The binder covers a surface on an M23 family metallopeptidase from Pseudonocardiaceae that combines a hydrophobic patch, a polar area rich in arginine and histidine, and a loop bearing a tyrosine. The binder is an 84-residue miniprotein that makes most of its contacts through its fourth helix. All structures and outcomes here come from structure prediction, and no binding has been measured.

Target sequence: MSWPLSPVPVVTKYFDAPETPYGAGHRGVDLAAVPGQEVLAADAGVVVFVGPVAGRTVMSVDHDGGLRTTYEPIAPKVAVGEQVYRGQVLGTVLAGHPGCPVAACLHWGVRRGDEYVDPLALTGEVGEYRLKAWGGGG

Starting binder: QNYSKLKYTPEQMRKLYEMFVEMYKNIEMTDEQRREFKRLLRKAKPGGKYSSEGLEDLLDFVADNFPDLFDYIVDFLPDNKFSF

Structure prediction before any mutation:
């Protein structure tokens, strides 16, 4: 998968796997952005959901291998049922993601089947993110 | 005010209600949160006059009080073919 923002964004909140299906955690990552910044499809797929949930507009895309990506908050430019290619503009970032320390953040979630996975494990070449996690460097 | 609400079949309303019942059983919450969650579950009960309003209130309540579950709710909807 590719990053949903360009250039490669600063991570403002990391993935934190919940221990139980309803447990506390963070089921994706938050990425530093500006309002109106283009949101890019992380991979080729089909748009399966677009719309407001509790007043926040979200978009979800289904990919091969049982993967789903979710993007919030987004002003959509594509519709449910639309096929998208990797790096295609899905819409633009909206302000207002809870806990965002900058002008806007994009929440980016990845689910494999019924399990949430760390999106950063899927963006890197061999081990760049994992090496940084061991070394603690940004 | 009504332009962004989910469209439900009766079966979809029951499924969404059941998801919230399971959340109520399994989420750790304060006594105040538990009382409000229970009140909203009664409002959202399938077949009731205000059941769709109650489901929207439950979406808002859970998103506000248990923000880590937002992605779970968001994925439940397309998994069960909800749409606008």
């Amino acid at each position: 998968m590719s990053w949903p923002l360009s250039p490669v964004p600063v991570v403002t909140k990391y993935f934190d796997a919940p221990e139980t299906p309803y447990g506390a955690g963070h089921r994706g990552v938050d990425l530093a952005a500006v309002p109106g910044q283009e949101v890019l499809a992380a991979d080729a797929g089909v748009v399966v959901f677009v719309g407001p949930v509790a007043g926040r507009t979200v978009m979800s895309v289904d990919h091969d291998g049982g993967l789903r990506t979710t993007y919030e908050p987004i002003a959509p430019k594509v519709a449910v049922g639309e096929q998208v290619y990797r790096g295609q503009v899905l819409g633009t970032v909206l302000a207002g993601h809870p806990g965002c320390p900058v002008a806007a953040c994009l929440h980016w979630g990845v689910r494999r089947g019924d399990e949430y996975v760390d999106p950063l494990a899927l963006t890197g070449e061999v081990g760049e993110y994992r090496l940084k996690a061991w070394g603690g460097g940004g | 005010q009504n332009y962004s609400k989910l469209k439900y079949t009766p079966e979809q309303m029951r499924k969404l209600y059941e998801m919230f019942v399971e959340m109520y059983k399994n989420i750790e919450m304060t006594d105040e949160q538990r009382r409000e969650f229970k009140r909203l579950l009664r409002k959202a009960k399938p077949g009731g006059k205000y059941s769709s309003e109650g489901l929207e209130d439950l979406l808002d309540f859970v998103a506000d009080n248990f923000p880590d579950l937002f992605d779970y709710i968001v994925d439940f909807l397309p998994d069960n073919k909800f749409s606008f």

Each candidate is built from, and compared with, the parent sequence, meaning the best design so far. Residues belong to the binder unless marked as the target's.

## Candidate 1

Do Glu22 to Gly and Phe70 to Met enhance binding to the target?

Prediction: No, they reduce it greatly. Phe70 lies against target Val53, Arg56, Val58 and Glu72, whereas methionine reaches only Val53. Glycine, lacking a side chain, nearly loses target Tyr22. Either loss could be responsible.

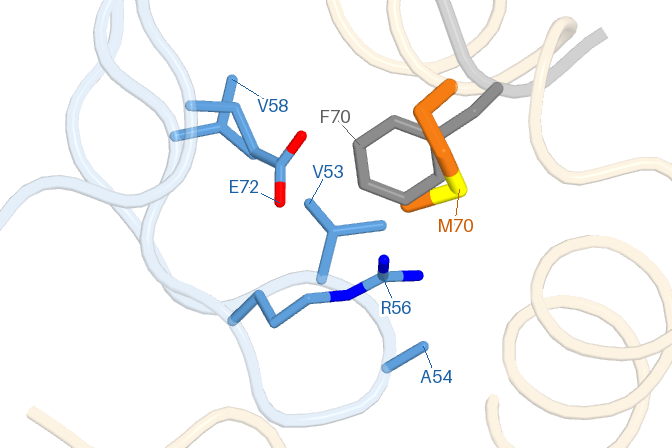
Phe70 to Met near target Val53, Arg56 and Val58, with the old side chain gray, the new one orange and target residues blue. Only one of the repeated predictions is pictured each time, with dashes for its possible hydrogen bonds; some don't hold up in repeat predictions, and the text doesn't count them.

## Candidate 2

Do Leu69 to Ile and Phe70 to Leu compromise binding relative to the parent sequence?

Prediction: Yes, severely. The binder is no longer placed with confidence, so its new contacts cannot be read. Leu69 normally rests on target Tyr22, and losing its fit or the neighbouring ring may unseat the fourth helix.

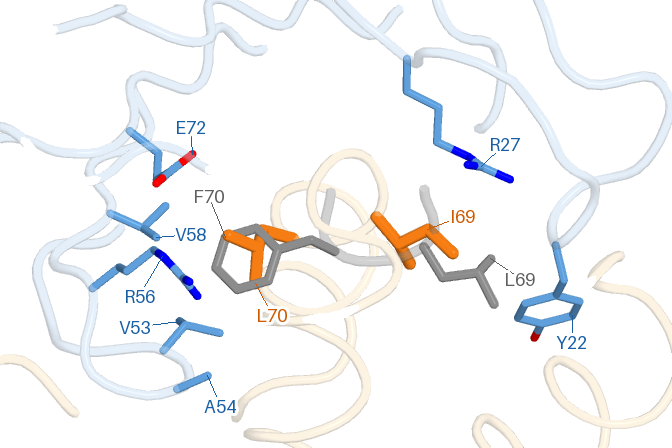
Leu69 to Ile and Phe70 to Leu, with target Tyr22, Val53 and Val58.

## Candidate 3

Is binding gained or reduced with Leu6 to Val and Leu69 to Lys?

Prediction: Sharply reduced. Lysine keeps contact with target Tyr22 and hydrogen bonds to its backbone, but Asp71 loses target Tyr116. Leu6 only grazes the target, so the charge at 69 is the likelier cause.

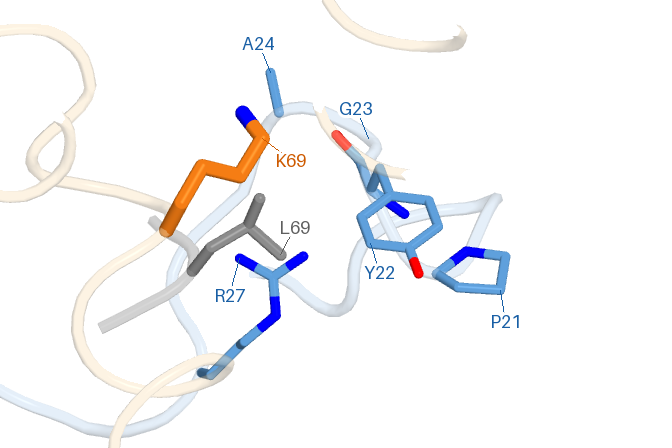
Leu69 to Lys beside target Tyr22 and Arg27.

## Candidate 4

What are Glu22 to Asp, Asp60 to Thr and Ile73 to Leu likely to do to binding?

Prediction: Likely enhance it. The shorter acid at 22, in the first helix, adds a hydrogen bond to target Tyr22, and Ile27 also settles against that ring. Positions 60 and 73 have little target contact, though their share cannot be separated. This becomes the parent sequence.

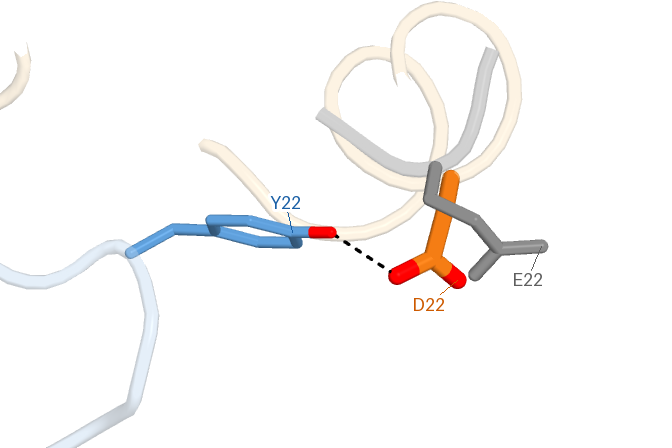
Glu22 to Asp beside target Tyr22.

## Candidate 5

Do Asp71 to Tyr and Pro78 to Leu hurt or help binding?

Prediction: They help. Tyrosine trades the aspartate's hydrogen bond to target His107 for bonds to target Arg56 and Glu72, plausibly because its ring carries a hydroxyl farther across this polar area. Leucine keeps the proline's contacts with target Phe49 and Arg68 and adds Val48. Both replacements are carried forward.

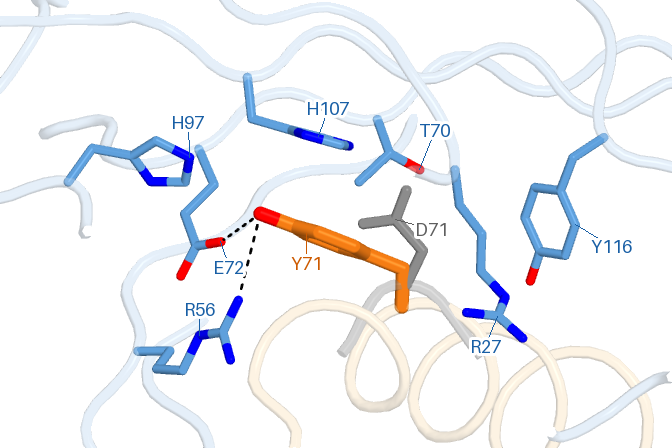
Asp71 to Tyr among target Arg27, Arg56, Glu72 and His107.

## Candidate 6

How would Asp22 to Glu and Asp68 to Glu change engagement with the target?

Prediction: They weaken it. Both acids keep their charge but grow longer. Position 22 loses its hydrogen bond to target Tyr22, and position 68 its salt bridge to target Arg27, suggesting that these particular contacts depend on length.

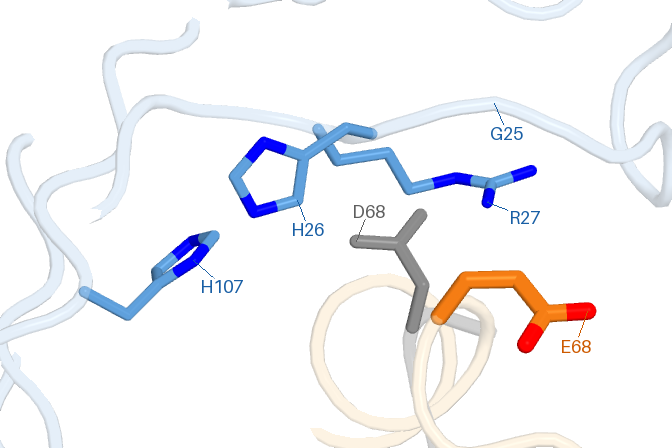
Asp68 to Glu near target His26 and Arg27.

## Candidate 7

Does the variant with Met23 to Glu and Ala63 to Asp bind better?

Prediction: No, much worse. Glu23 hydrogen bonds to target Tyr22 and Asp63 forms a salt bridge with target Arg56, but Asp22 loses that tyrosine. Charging two nonpolar positions may cost more than the new bonds return.

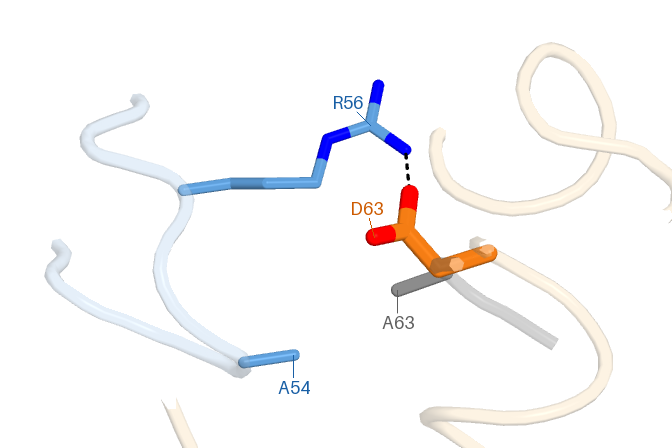
Ala63 to Asp beside target Ala54 and Arg56.

## Candidate 8

Do Pro46 to Ala and Leu78 to Ile compromise binding?

Prediction: No, they improve it. Loop position 46 has no steady target contact, and isoleucine meets the same target Val48, Phe49 and Arg68 as leucine. The helix may sit better, since Tyr71 gains a hydrogen bond to target His107 and Val74 reaches target Val58. The pair joins the parent sequence.

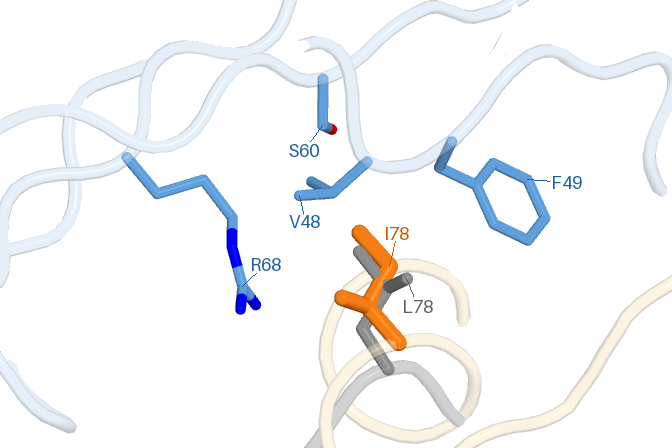
Leu78 to Ile against target Val48, Phe49 and Arg68.

## Candidate 9

Is binding gained or reduced with Asp22 to Glu, Phe70 to Leu and Tyr71 to Asp?

Prediction: Reduced. Leu70 misses target Arg56 and Val58, which the larger ring covers. Asp71 exchanges hydrogen bonds to target Arg56 and Glu72 for contact with target Tyr116, while Glu22 drops the bond to target Tyr22.

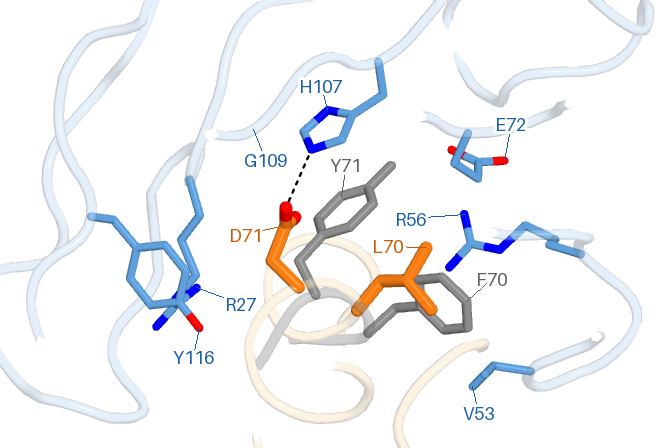
Phe70 to Leu and Tyr71 to Asp, with target Val53, Arg56, Glu72 and His107.

## Candidate 10

What are Asp22 to Glu, Tyr71 to Arg and Leu77 to Ala likely to do to binding?

Prediction: Likely diminish it. Arg71 pairs with target Glu72 but brings positive charge close to target Arg56. Alanine gives up the leucine's hold on target Phe49 and Val53, and position 22 again loses its hydrogen bond. Repulsion and lost packing may both contribute.

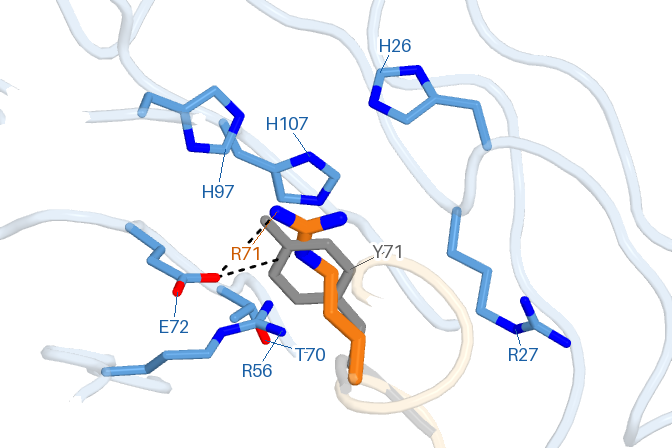
Tyr71 to Arg near target Arg56, Glu72 and His107.

## Candidate 11

Do Ser4 to Ile and Ile78 to Lys help or hurt binding?

Prediction: They hurt badly. Lys78 loses target Phe49, and Leu77 comes off the hydrophobic patch too. A positive charge probably sits poorly beside target Arg68, although position 4 also loosens its contact with target Pro52.

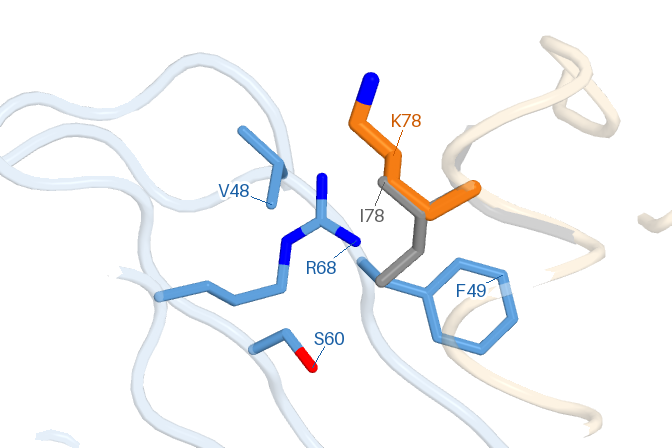
Ile78 to Lys near target Val48, Phe49 and Arg68.

## Candidate 12

How would Leu59 to Met and Asp68 to Glu alter engagement with the target?

Prediction: They leave it about unchanged. Glu68 again lacks the salt bridge to target Arg27, and Met59 only brushes the target. New contacts from Leu73 and Val74 to target Val53 may compensate. The parent sequence stays.

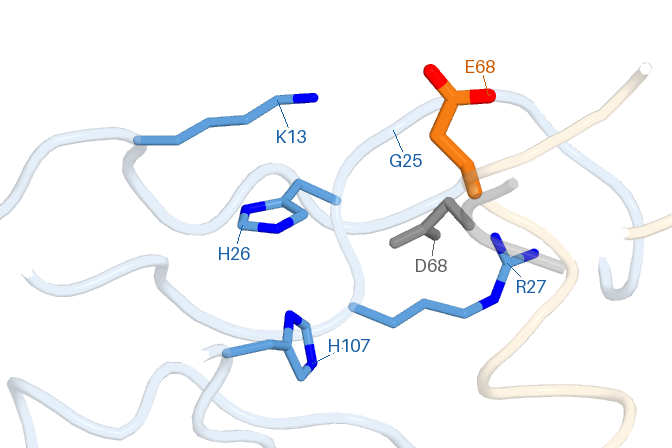
Asp68 to Glu near target Gly25, His26 and Arg27.

## Candidate 13

Do Asp22 to Glu and Tyr71 to Asp enhance binding?

Prediction: No, binding is essentially unaltered. Despite the lost bond to target Tyr22, Asp71 engages target His107 and Tyr116, and Asp68 gains a salt bridge to target Lys13. The parent sequence is kept. Candidate 9 differs only by Phe70 to Leu, which points to that replacement as the cause of its decline.

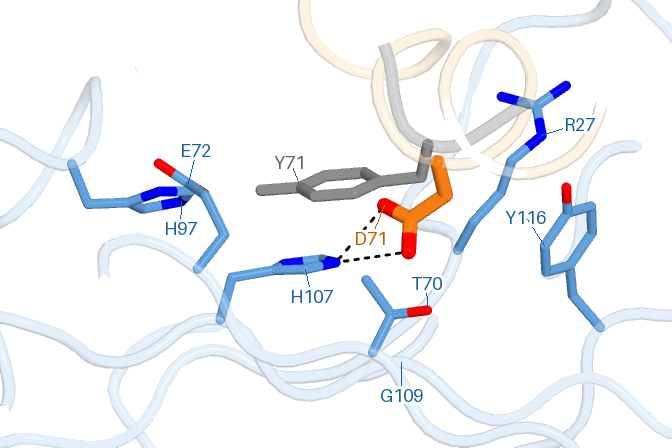
Tyr71 to Asp among target Arg27, His107 and Tyr116.

## Candidate 14

Do Asp68 to Leu, Asp75 to Pro and Asp79 to Asn compromise binding?

Prediction: Yes, heavily, and no reliable bound arrangement emerges. The three acids normally form salt bridges with target Arg27, Arg68 and Arg111. Removing them together probably strips away charge complementarity, and proline may also distort the helix.

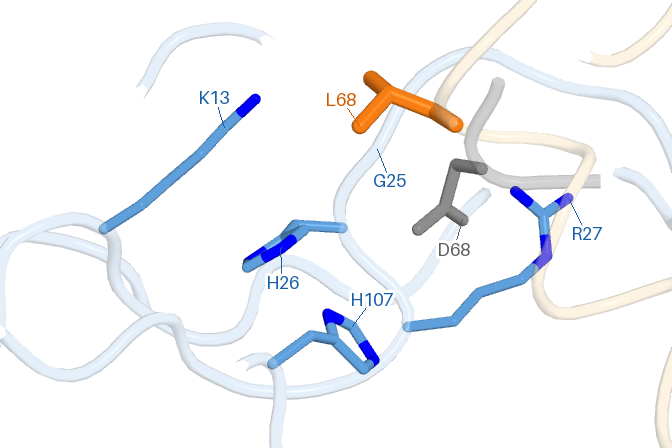
Asp68 to Leu, with target Lys13, His26 and Arg27.

## Candidate 15

Is binding gained or reduced with Met19 to Leu, Phe70 to Met and Ile78 to Leu?

Prediction: Reduced. Positions 70 and 78 keep their partners and Leu19 gains contact with target Tyr22, so the direct contacts explain little. Tyr71 does lose its bond to target Arg56, perhaps because flexible methionine steadies the helix less than a ring.

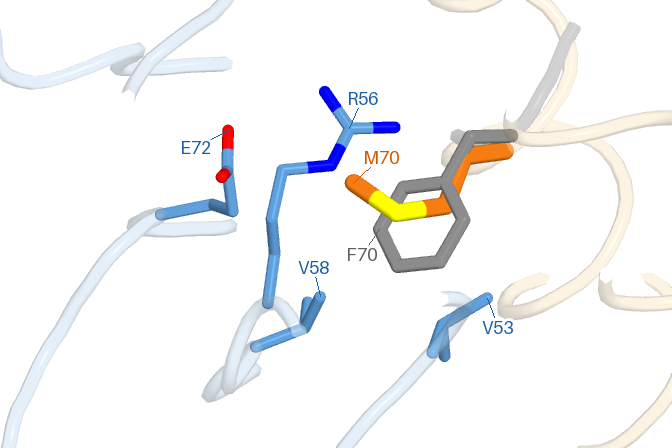
Phe70 to Met against target Val53, Arg56, Val58 and Glu72.

## Candidate 16

What are Asp68 to Gln, Tyr72 to Leu and Phe84 to Tyr likely to do to binding?

Prediction: Likely very little. Gln68 trades the salt bridge for a hydrogen bond to the backbone of target Tyr22. Leu72 keeps that tyrosine and adds target Arg27 and Tyr116, while Tyr84 bonds to the backbone of target Pro52. Gains and losses appear to cancel, and none of these replacements is kept.

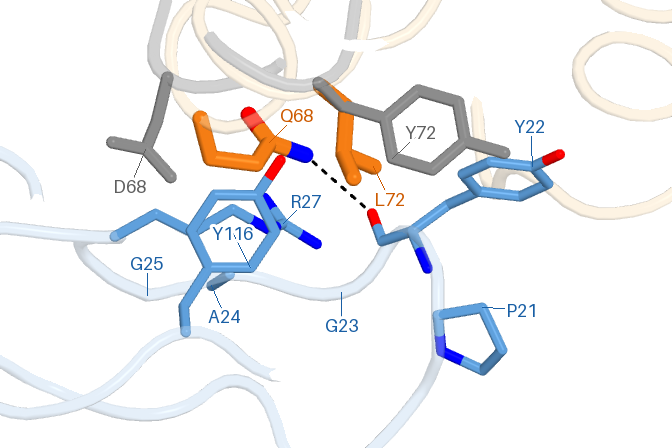
Asp68 to Gln and Tyr72 to Leu, with target Tyr22, Arg27 and Tyr116.

## Candidate 17

Do Leu69 to Arg, Phe70 to Met and Leu77 to Ile hurt or help binding?

Prediction: They hurt. Arg69 hydrogen bonds to the target's backbone at Tyr22 and Gly23 but approaches the like charge of target Arg27. Met70 keeps the ring's partners, while Ile77 loses target Val53. As with lysine at 69, backbone bonds seem a poor substitute for leucine, though the blame cannot be isolated.

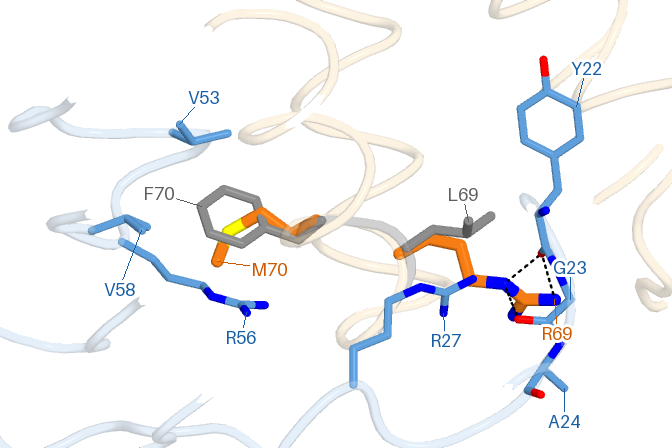
Leu69 to Arg and Phe70 to Met, with target Tyr22, Arg27 and Val53.

## Candidate 18

How would Asp22 to Thr, Tyr72 to Phe and Phe82 to Tyr change engagement?

Prediction: They leave it much the same. Thr22 touches target Tyr22 without a hydrogen bond, Phe72 keeps that ring and adds target Pro21, and position 82 loses only a faint contact. Packing on the tyrosine seems to matter more than bonding to it. The parent sequence remains.

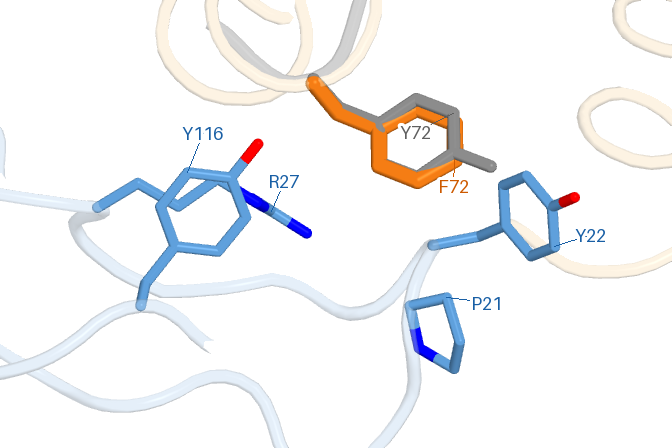
Tyr72 to Phe beside target Pro21 and Tyr22.

## Candidate 19

Does the variant with Val74 to Arg and Phe84 to Met enhance binding?

Prediction: No, it reduces binding greatly. Arg74 reaches target Glu72 for a salt bridge but leaves target Phe49, while Phe70 loses target Val58 and Tyr71 its bond to target Arg56. The long, charged side chain probably crowds a site suited to valine. Met84 keeps contact with target Phe49 but may contribute too.

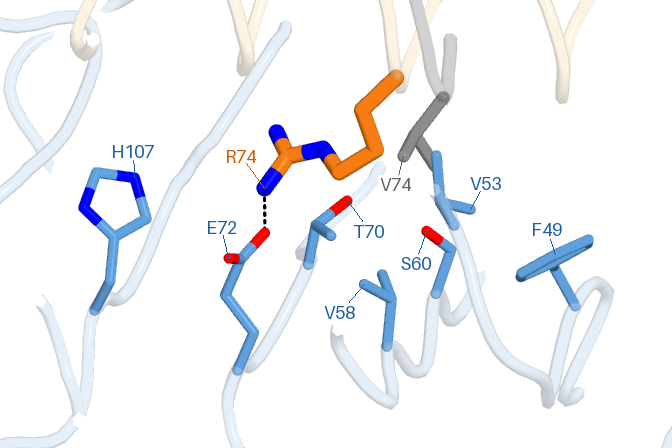
Val74 to Arg among target Phe49, Val58 and Glu72.

## What the predictions favor

Candidate 8 is the best design, predicted to bind far better than the start and with a confidently modelled interface. It carries Glu22 to Asp, Pro46 to Ala, Asp60 to Thr, Asp71 to Tyr, Ile73 to Leu and Pro78 to Ile.

Final binder: QNYSKLKYTPEQMRKLYEMFVDMYKNIEMTDEQRREFKRLLRKAKAGGKYSSEGLEDLLTFVADNFPDLFYYLVDFLIDNKFSF

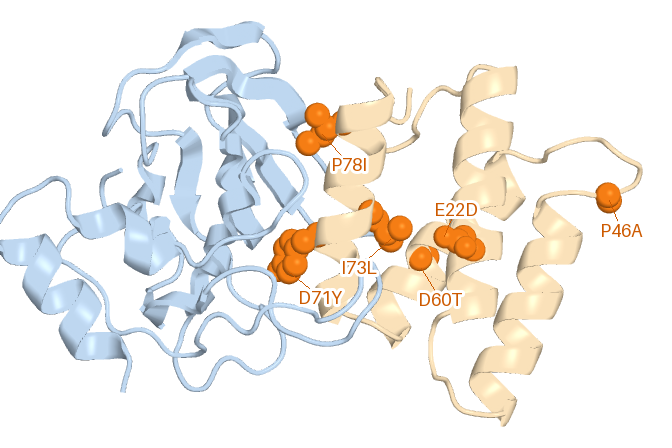
The final complex, with the target pale blue, the binder pale orange and side chains that differ from the start as orange spheres.

The predictions favor a nonpolar face on the fourth helix: Phe70 over target Val53 and Val58, with Val74, Leu77 and Ile78 covering the patch around target Phe49. Alongside it they favor acids at 75 and 79 facing target Arg68 and Arg111, although these were replaced only together with Asp68. Position 68 accepts glutamate or glutamine in some combinations, and position 71 suits a hydrogen-bonding side chain, either tyrosine or aspartate.

Around target Tyr22, the predictions favor packing from Met23, Leu69 and an aromatic residue or leucine at 72, with aspartate at 22 a reasonable but optional partner. Because replacements came in groups, most single-position preferences remain inferences. The changes to avoid are losing the ring at 70, shrinking 77, adding acids at 23 and 63 together, and placing positive charge at 69, 71, 74 or 78 against this arginine-rich surface.